# Editing a nanobody against a Nitrospirales HAD-IIIA family hydrolase

The target is a HAD-IIIA family hydrolase from Nitrospirales: MFATDVDGVLTDAGMYYGESGEELKKFHTRDGMGIKLLQAQGLITAIITMENTKIVARRGKKLGIPEVFQGAKDKVAVLGHLSEKYGIPFAQMAYIGDDVNDVEALKAVGYAAAPADCVEQVRQVVHYVCKKNGGDGAVREFIDRILAVKSSQ

The starting binder is a nanobody (VHH): QVQLQESGGGLVQAGGSLRVSCAASGRTSSLGPMAWFRQAPGKEREFLAAMNFFGITEYGDSVRGRFTISRDYAKNSVDLQLDGLRPEDTAVYYCAATDQGRGLPRPETYDYWGQGTQVTVSS

Here is the predicted structure of the unmutated complex.
């Protein structure tokens, strides 16, 4: 199973507001392709975010992500729910996050990563710090490492 | 339930090599980290090496560069190659595993244990 945060991970850490009250998020095409490649290998993919927007729901639907959790304040509880639902232990999960609200989820999974521009608290607890920033291909970078591990098994 | 069985222990001369093996059986599809520890008489269990589900390895400082962990995911086995053996490496070698998050270099983070295999290094 592969789970990812959105803001600062699938996107940069920027918030884009319009004067009409619009919000915008920029996603990276290579991250989207990476998620499709994981699905082709039979991995369950998930989004887990504290935010609640139609933007994230639309991105998840477009990529065929079966598990989209928004408004998630306790990300470890969401991973625990997914563990029970799919029979996949935490030790067989991969997660990428960037901020303090990701720390406990990153500690709990078997393969944890963060974008290059993550906060220090996250950097200290992951197995892999990406060379690329959030929204700039960090998610794809981590996915390519997951795919490389599976091919060498 | 997972059962672990060690093998490959024995008597070896200082400077020699030995390979210890651990086979897992039972509900092995949920396994994450598999690890090796050792315990000499009157000492606490010492972490030697671990390999998780994703192939990530960790080594104890006292054995880094001398011991090598390998894992066969199809056979659900984990081996430890012991090179450059010294009399102070004499101990019971234990295999450990868990199906939970991270296996840390501490015994209490592992749920399943083998009965151990004796390694004796003569001078």
């Amino acid at each position: 199973m592969f789970a990812t945060d959105v803001d600062g991970v699938l996107t940069d850490a920027g918030m884009y507001y319009g004067e009409s009250g619009e919000e915008l998020k920029k996603f990276h095409t290579r991250d989207g392709m990476g998620i499709k490649l994981l699905q082709a290998q039979g991995l369950i993919t998930a989004i887990i975010t504290m935010e609640n927007t139609k933007i994230v729901a639309r991105r998840g639907k477009k990529l065929g992500i079966p598990e989209v959790f928004q408004g998630a304040k306790d990300k470890v509880a969401v991973l625990g729910h997914l563990s029970e639902k799919y029979g996949i232990p935490f030790a067989q999960m991969a997660y990428i996050g960037d901020d303090v609200n990701d720390v406990e989820a990153l500690k709990a999974v078997g393969y944890a990563a963060a974008p290059a521009d993550c906060v220090e608290q996250v950097r200290q607890v992951v197995h892999y710090v990406c060379k690329k920033n959030g929204g700039d291909g960090a998610v794809r970078e981590f996915i390519d490492r997951i795919l490389a591990v599976k091919s060498s098994q | 339930q997972v059962q672990l069985q060690e093998s490959g222990g024995g008597l070896v001369q200082a400077g020699g090599s030995l390979r210890v093996s651990c086979a897992a059986s039972g509900r092995t599809s949920s396994l994450g980290p598999m690890a090796w520890f050792r315990q000499a008489p009157g000492k606490e269990r010492e972490f030697l090496a671990a390999m998780n589900f994703f192939g990530i390895t960790e080594y104890g400082d006292s054995v880094r560069g001398r011991f090598t962990i390998s894992r066969d995911y199809a056979k659900n086995s984990v081996d430890l190659q012991l090179d450059g053996l010294r009399p102070e490496d004499t101990a019971v070698y234990y295999c450990a595993a868990t199906d939970q998050g991270r296996g840390l270099p501490r015994p209490e983070t592992y749920d399943y244990w083998g009965q151990g295999t004796q390694v004796t290094v003569s001078s």

Residues are numbered sequentially along each chain, not by an antibody scheme. The site centres on two target stretches, G87 to A94 and K107 to Y111, joined by H127, V149 and Q153. Much of it is loop, where backbone groups can be free to form hydrogen bonds.

The binder's CDR1 loop meets target Q92, CDR2 lies against target Q92 to A94 and Y111, and CDR3 reaches target K107. Every structure and binding outcome here comes from computation, not from experiment. Each mutant is compared with the parent sequence, meaning the best design so far, and its edits are dropped unless stated otherwise.

## 1. R102F

Binder R102, in CDR3, hydrogen-bonds to the backbone of target L106, K107 and V125 and rests against K107 and H127. With phenylalanine there, the mutant is far less likely to bind, by the model. No reliable bound arrangement emerges. A rigid, nonpolar ring may be a poor match for this patch of polar backbone.

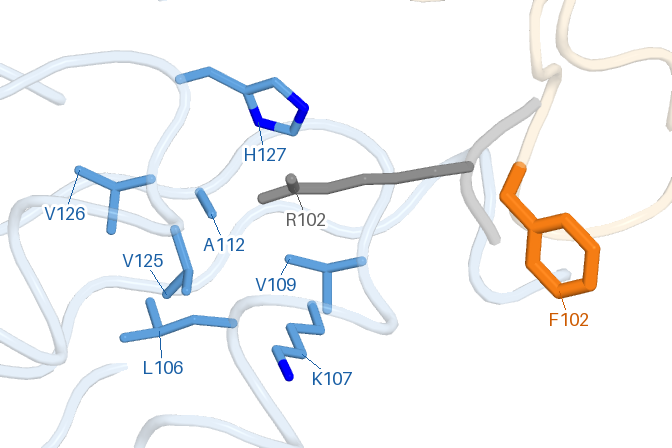
R102F, with the old side chain in gray, the new one in orange, and target residues including K107, V125 and H127 in blue. These views use one predicted model apiece and draw its polar contacts as dashes; some don't hold up in repeat predictions, and the text doesn't count them.

## 2. S29W, F53L and F54V

Binder S29 and F53 both contact target Q92, while F54 lies against target Q92, M93, A94, G110 and Y111. The modelled interface deteriorates sharply, and the binder's placement becomes uncertain. Shrinking both CDR2 rings could remove important packing, although the bulky tryptophan may share the blame.

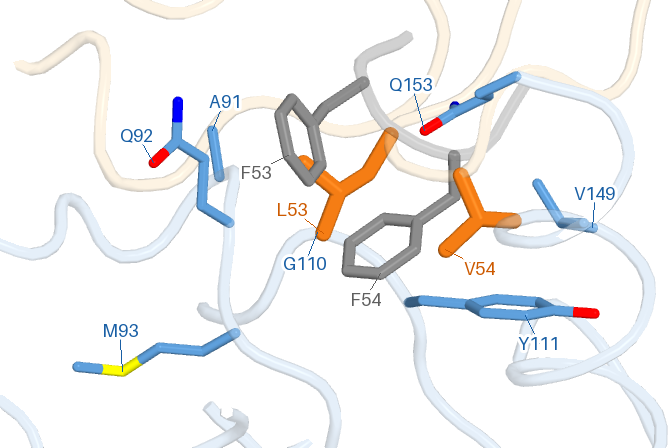
F54V and F53L near target Q92, M93, G110 and Y111.

## 3. F54L and R102I

Aliphatic side chains replace the binder's F54 ring, beside target M93 and Y111, and its R102, which bonds to target backbone. The pair is predicted to diminish binding greatly, and yields no trustworthy complex. Leucine lacks a flat aromatic face and isoleucine's side chain cannot hydrogen-bond, so either edit could be responsible.

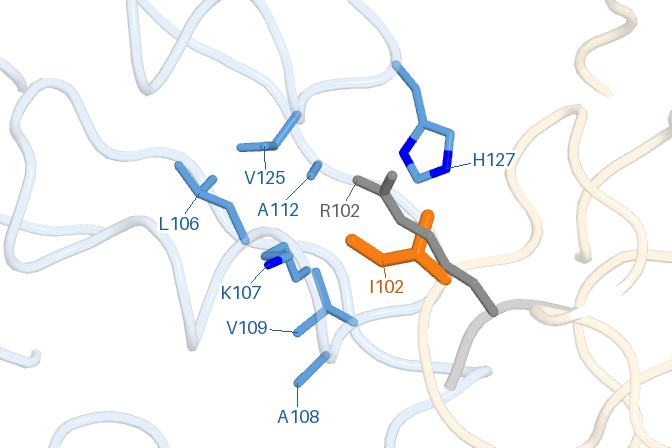
R102I beside target L106, K107, V125 and H127.

## 4. S29R, G32I and F54L

The backbone of binder S29 bonds to target Q92, binder G32 grazes target A91, and binder F54 spans the two central target stretches. This mutant underperforms badly in silico, with no dependable contacts to inspect. The loss of F54 is again a suspect, but isoleucine might also crowd a place suited to glycine.

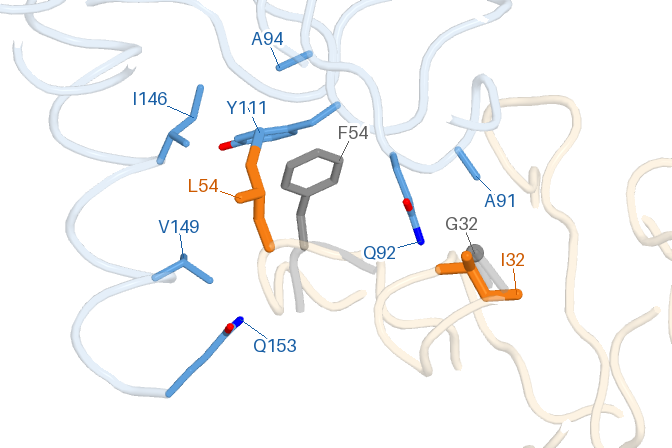
F54L and G32I with target A91, Q92, A94 and Y111.

## 5. S30N, F53L and D99A

Binder S30 and D99 lightly brush the target around P89. Binder F53 leans on target Q92 and bonds through its backbone to target Q153. The mutant is expected to be a much weaker binder and cannot be placed with confidence. F53L alters the most substantial contact, making it a plausible but unproven cause.

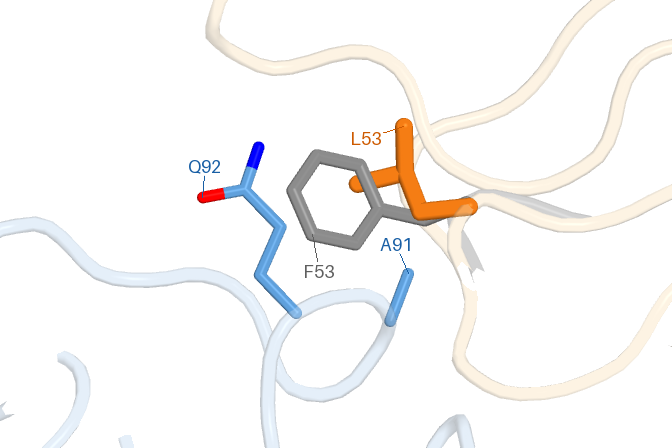
F53L next to target A91 and Q92.

## 6. R102G and G103R

These edits shift the CDR3 arginine along by one position. Binder R102 bonds to the backbone of target L106, K107 and V125, whereas G103 has no lasting contact. The modelled interface improves, and both edits enter the parent sequence.

Binder G102 only skims target K107 to V109, and R103 finds no steady partner, but binder S30 now settles against target P89. The original arginine's hydrogen bonds are evidently dispensable here. Glycine may let the loop relax and the binder seat differently, though the two edits cannot be separated.

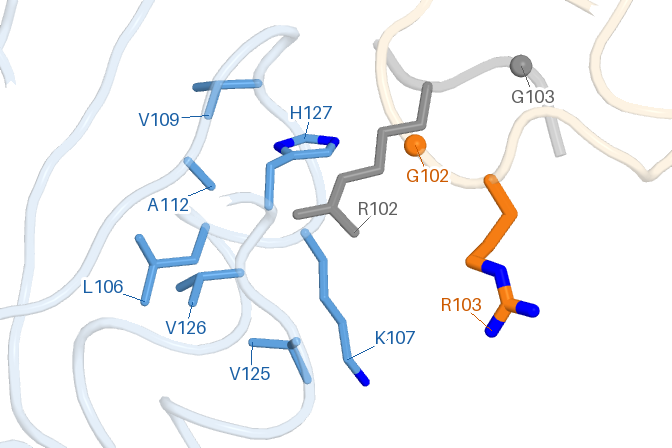
R102G and G103R with target K107, V109, V125 and H127.

## 7. S30R

Binder S30, in CDR1, rests against target P89. Arginine leaves predicted binding about the same, so the parent sequence keeps serine. R30 hydrogen-bonds to the backbone of target G87 and, through its own backbone, to target Q92. These gains may be offset by lost proline packing or the cost of ordering a long side chain.

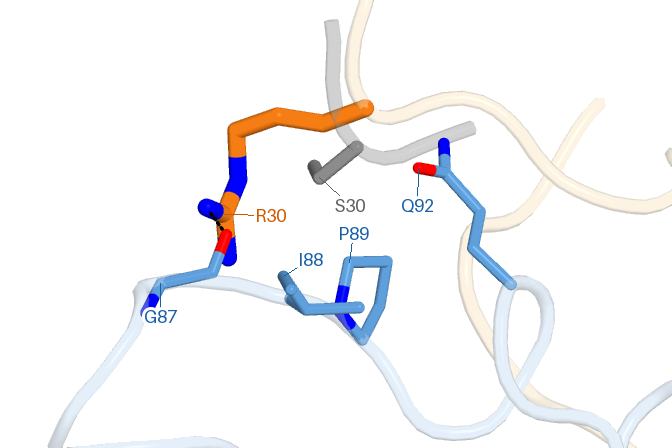
S30R beside target G87, I88, P89 and Q92.

## 8. S30R, P33A and F53Y

In the parent sequence, S30 touches target P89, P33 grazes target A91, and F53 contacts target Q92 and Q153. Together the edits are predicted to boost binding, and all three are carried forward.

Binder R30 now both bonds to the backbone of target G87 and lies against P89. Binder Y53 keeps the phenylalanine's contacts, and A33 makes no steady contact. Since S30R alone is neutral, the gain probably involves P33A, F53Y or their interplay with the arginine.

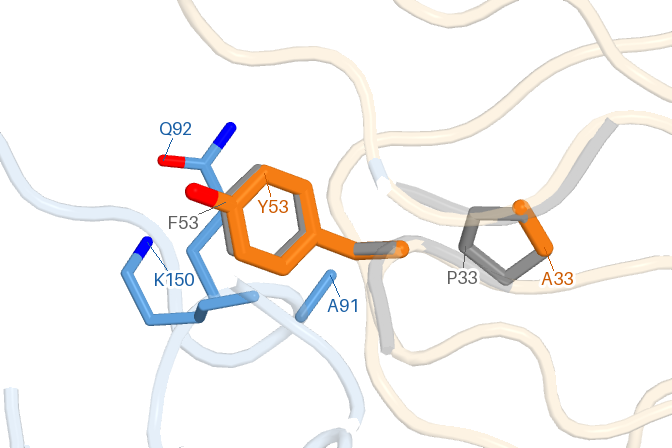
F53Y and P33A with target A91, Q92 and K150.

## 9. E58Y

Binder E58, in CDR2, has no persistent contact with the target. With tyrosine in its place, the design is expected to be a much stronger binder, and E58Y joins the parent sequence. Y58 hydrogen-bonds to target H127, which binder I56 also touches. This edit alone earns the credit, probably because the rigid ring holds its hydroxyl within reach of the histidine.

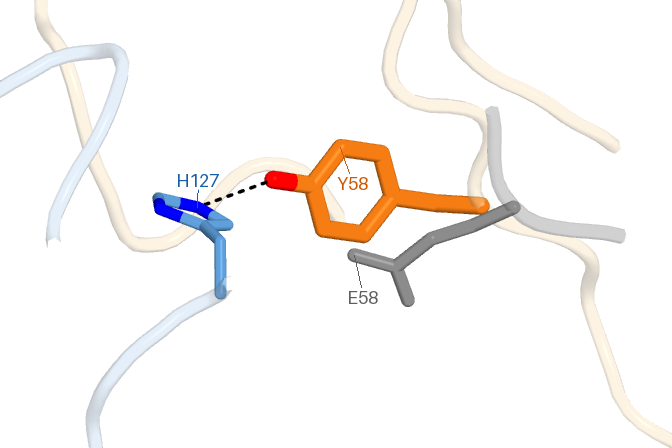
E58Y and target H127.

## 10. R30D

Binder R30 bonds to the backbone of target G87 and lies along P89. Reversing its charge makes the modelled interface deteriorate severely. D30 keeps only glancing contact with target G87, P89 and Q92. Aspartate cannot donate a side-chain hydrogen bond and may be repelled by backbone carbonyl oxygens, which could explain why it fares poorly where neutral serine earlier matches arginine.

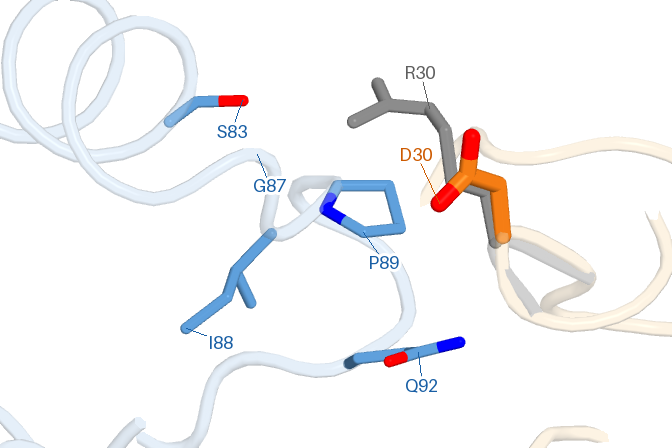
R30D near target G87, P89 and Q92.

## 11. Y58F and Q100D

Binder Y58 bonds to target H127, and binder Q100 just reaches target A91. By the model, this mutant is much less likely to bind. F58 has no steady contact, and a backbone-to-backbone hydrogen bond that the parent sequence has acquired between binder D99 and target A91 disappears. The result fits a role for the tyrosine hydroxyl, but Q100D may also disturb CDR3.

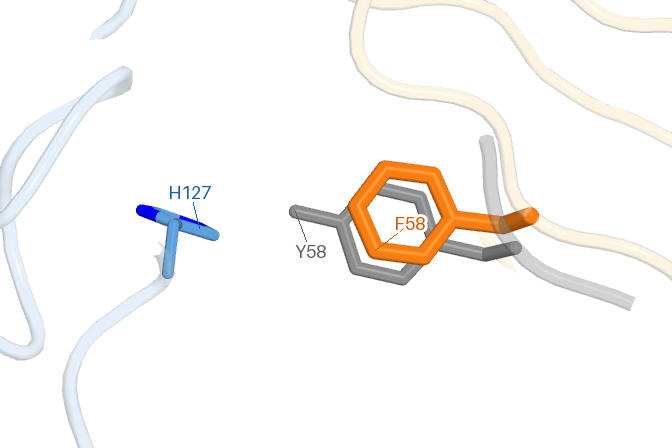
Y58F and target H127.

## 12. R30W, Y53S and G102Q

Binder R30 engages target G87 and P89, binder Y53 covers target Q92, and binder G102 skims target K107 and A108. In silico, the mutant underperforms by a wide margin, with no credible bound position. A lost arginine bond, a missing ring at 53 and reduced CDR3 flexibility are all possible causes.

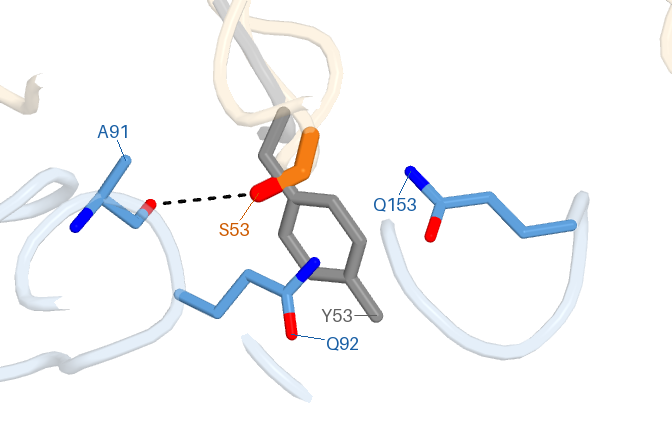
Y53S beside target A91, Q92 and Q153.

## 13. Y53F and G101S

Binder Y53 contacts target Q92 and Q153, while binder G101 pairs backbone to backbone with target A108. The edits are predicted to diminish binding.

F53 preserves the tyrosine's contacts. S101 presses against target A91 and V109 and bonds to the backbone of A108, and binder F54 gains contact with target A94. However, binder D99 loses its bond to target A91. Serine may nudge CDR3 out of register, although the missing hydroxyl at 53 could also matter.

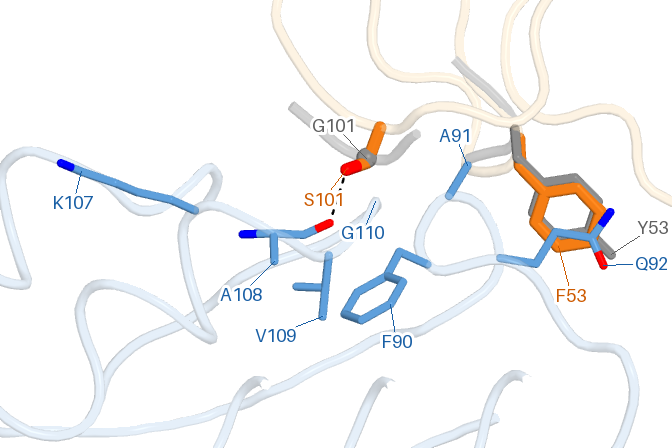
G101S and Y53F with target A91, Q92, A108 and V109.

## 14. L31K, F54S and Y58G

The backbone of binder L31 bonds to target Q92. Binder F54 nestles among target Q92, M93, G110, Y111 and V149, and binder Y58 bonds to target H127. The mutant is expected to be a far weaker binder, and its docking is unresolved. Stripping two contacting rings while adding a charge probably costs too much, but the shares are unknown.

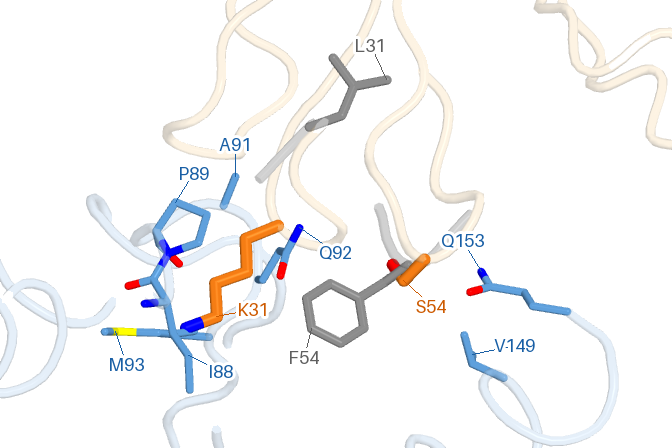
F54S and L31K, laid onto the parent sequence's pose, near target P89, Q92, M93 and V149.

## 15. R30M and G55K

Binder R30 bonds to the backbone of target G87, and binder G55 makes faint contact with target Q153. The modelled interface deteriorates. M30 lies against target G87 and P89 without the hydrogen bond, while K55 touches target V149 and bonds to S152. These new contacts may not repay the loss of arginine's polar tip or glycine's backbone freedom.

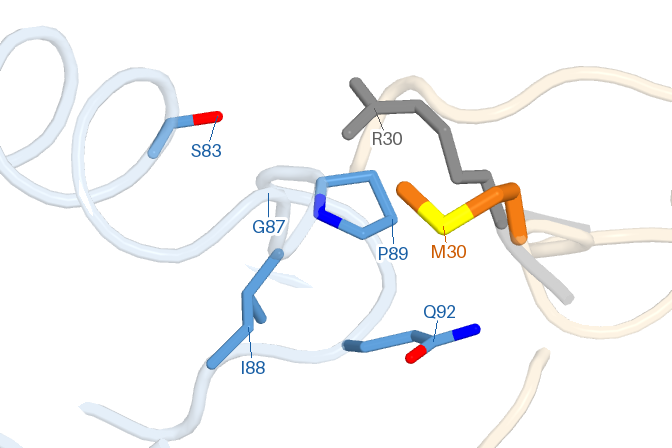
R30M beside target G87, I88 and P89.

## 16. F54N

Binder F54, surrounded by target Q92, M93, G110, Y111 and V149, becomes asparagine. The model finds the mutant far less likely to bind and gives it no convincing placement. This edit isolates position 54: a small polar amide apparently cannot replace a broad ring on this largely nonpolar surface. That agrees with the leucine, valine and serine mutants, though each carries other edits.

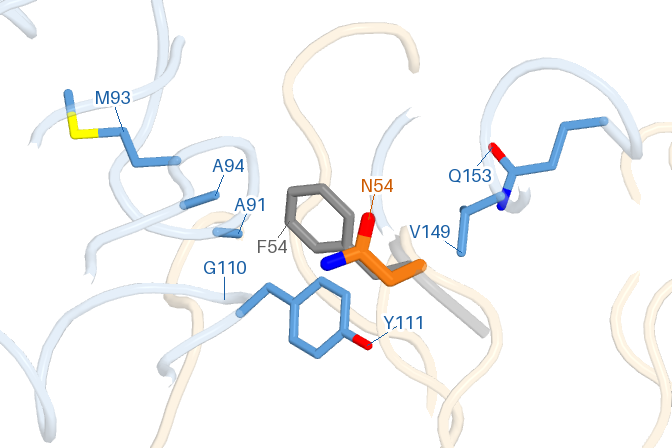
F54N, laid onto the parent sequence's pose, among target M93, G110, Y111 and V149.

## 17. Q100N

Binder Q100 only brushes target A91, and asparagine shortens it by one methylene. The mutant underperforms in silico. N100 brushes the same residue, so the contacts do not explain the decline.

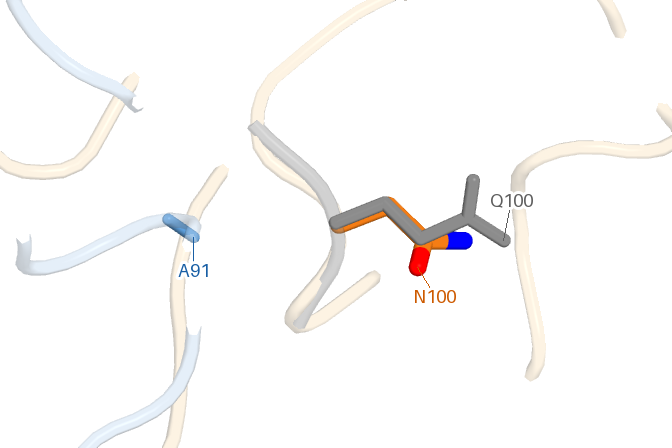
Q100N and target A91.

## 18. D99W and Q100W

Binder D99 rests on target P89 and shares a backbone hydrogen bond with target A91, which binder Q100 grazes. The double edit is predicted to diminish binding heavily, leaving no well-defined complex. Adjacent tryptophans may be too bulky where the two backbones approach closely.

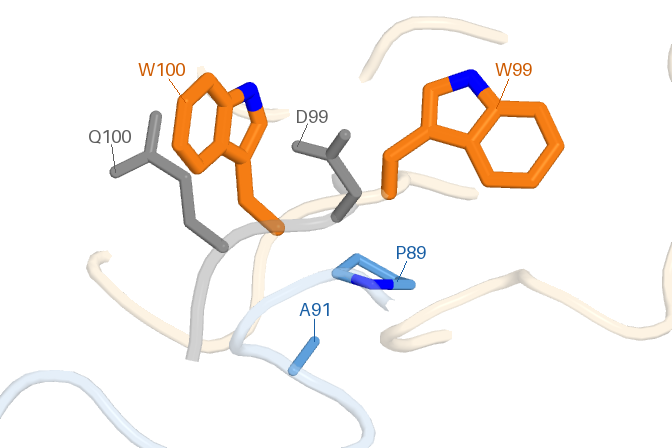
D99W and Q100W with target P89 and A91.

## The final design and what the target wants

The best design overall is mutant 9, which carries S30R, P33A, F53Y, E58Y, R102G and G103R. Its interface is confidently modelled, and it is expected to be a much stronger binder than the starting nanobody.

Final sequence: QVQLQESGGGLVQAGGSLRVSCAASGRTSRLGAMAWFRQAPGKEREFLAAMNYFGITYYGDSVRGRFTISRDYAKNSVDLQLDGLRPEDTAVYYCAATDQGGRLPRPETYDYWGQGTQVTVSS

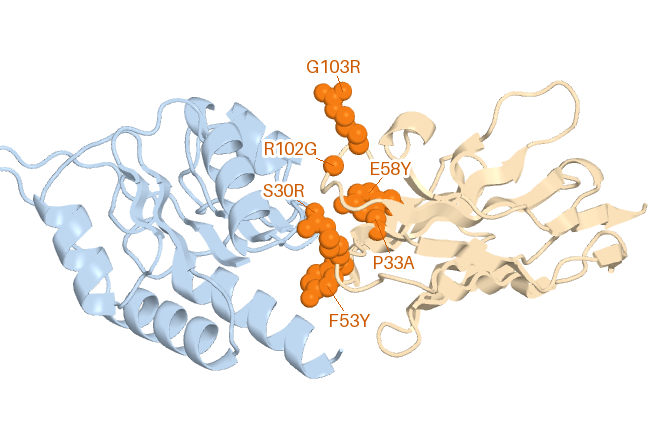
The final complex, with the target in pale blue, the binder in pale orange, and side chains that differ from the start as orange spheres.

The predictions favor an aromatic CDR2. They support phenylalanine at binder position 54, against target M93, Y111 and V149, and tyrosine at 58, bonding to target H127. A ring at binder 53, over target Q92, also seems preferred, though that evidence comes from combined edits. Binder N52, I56 and Y73 add contacts, but their alternatives are untested.

In CDR1, the backbones of S29 and L31 hold target Q92, and position 30 appears to suit a hydrogen-bond donor such as arginine near target G87. In CDR3, the predictions favor close backbone pairing of binder D99 and G101 with target A91 and A108, with glutamine at binder 100 and, tentatively, glycines at 101 and 102. They argue against a negative charge at 30, smaller replacements for the CDR2 rings, and added bulk from 99 to 102.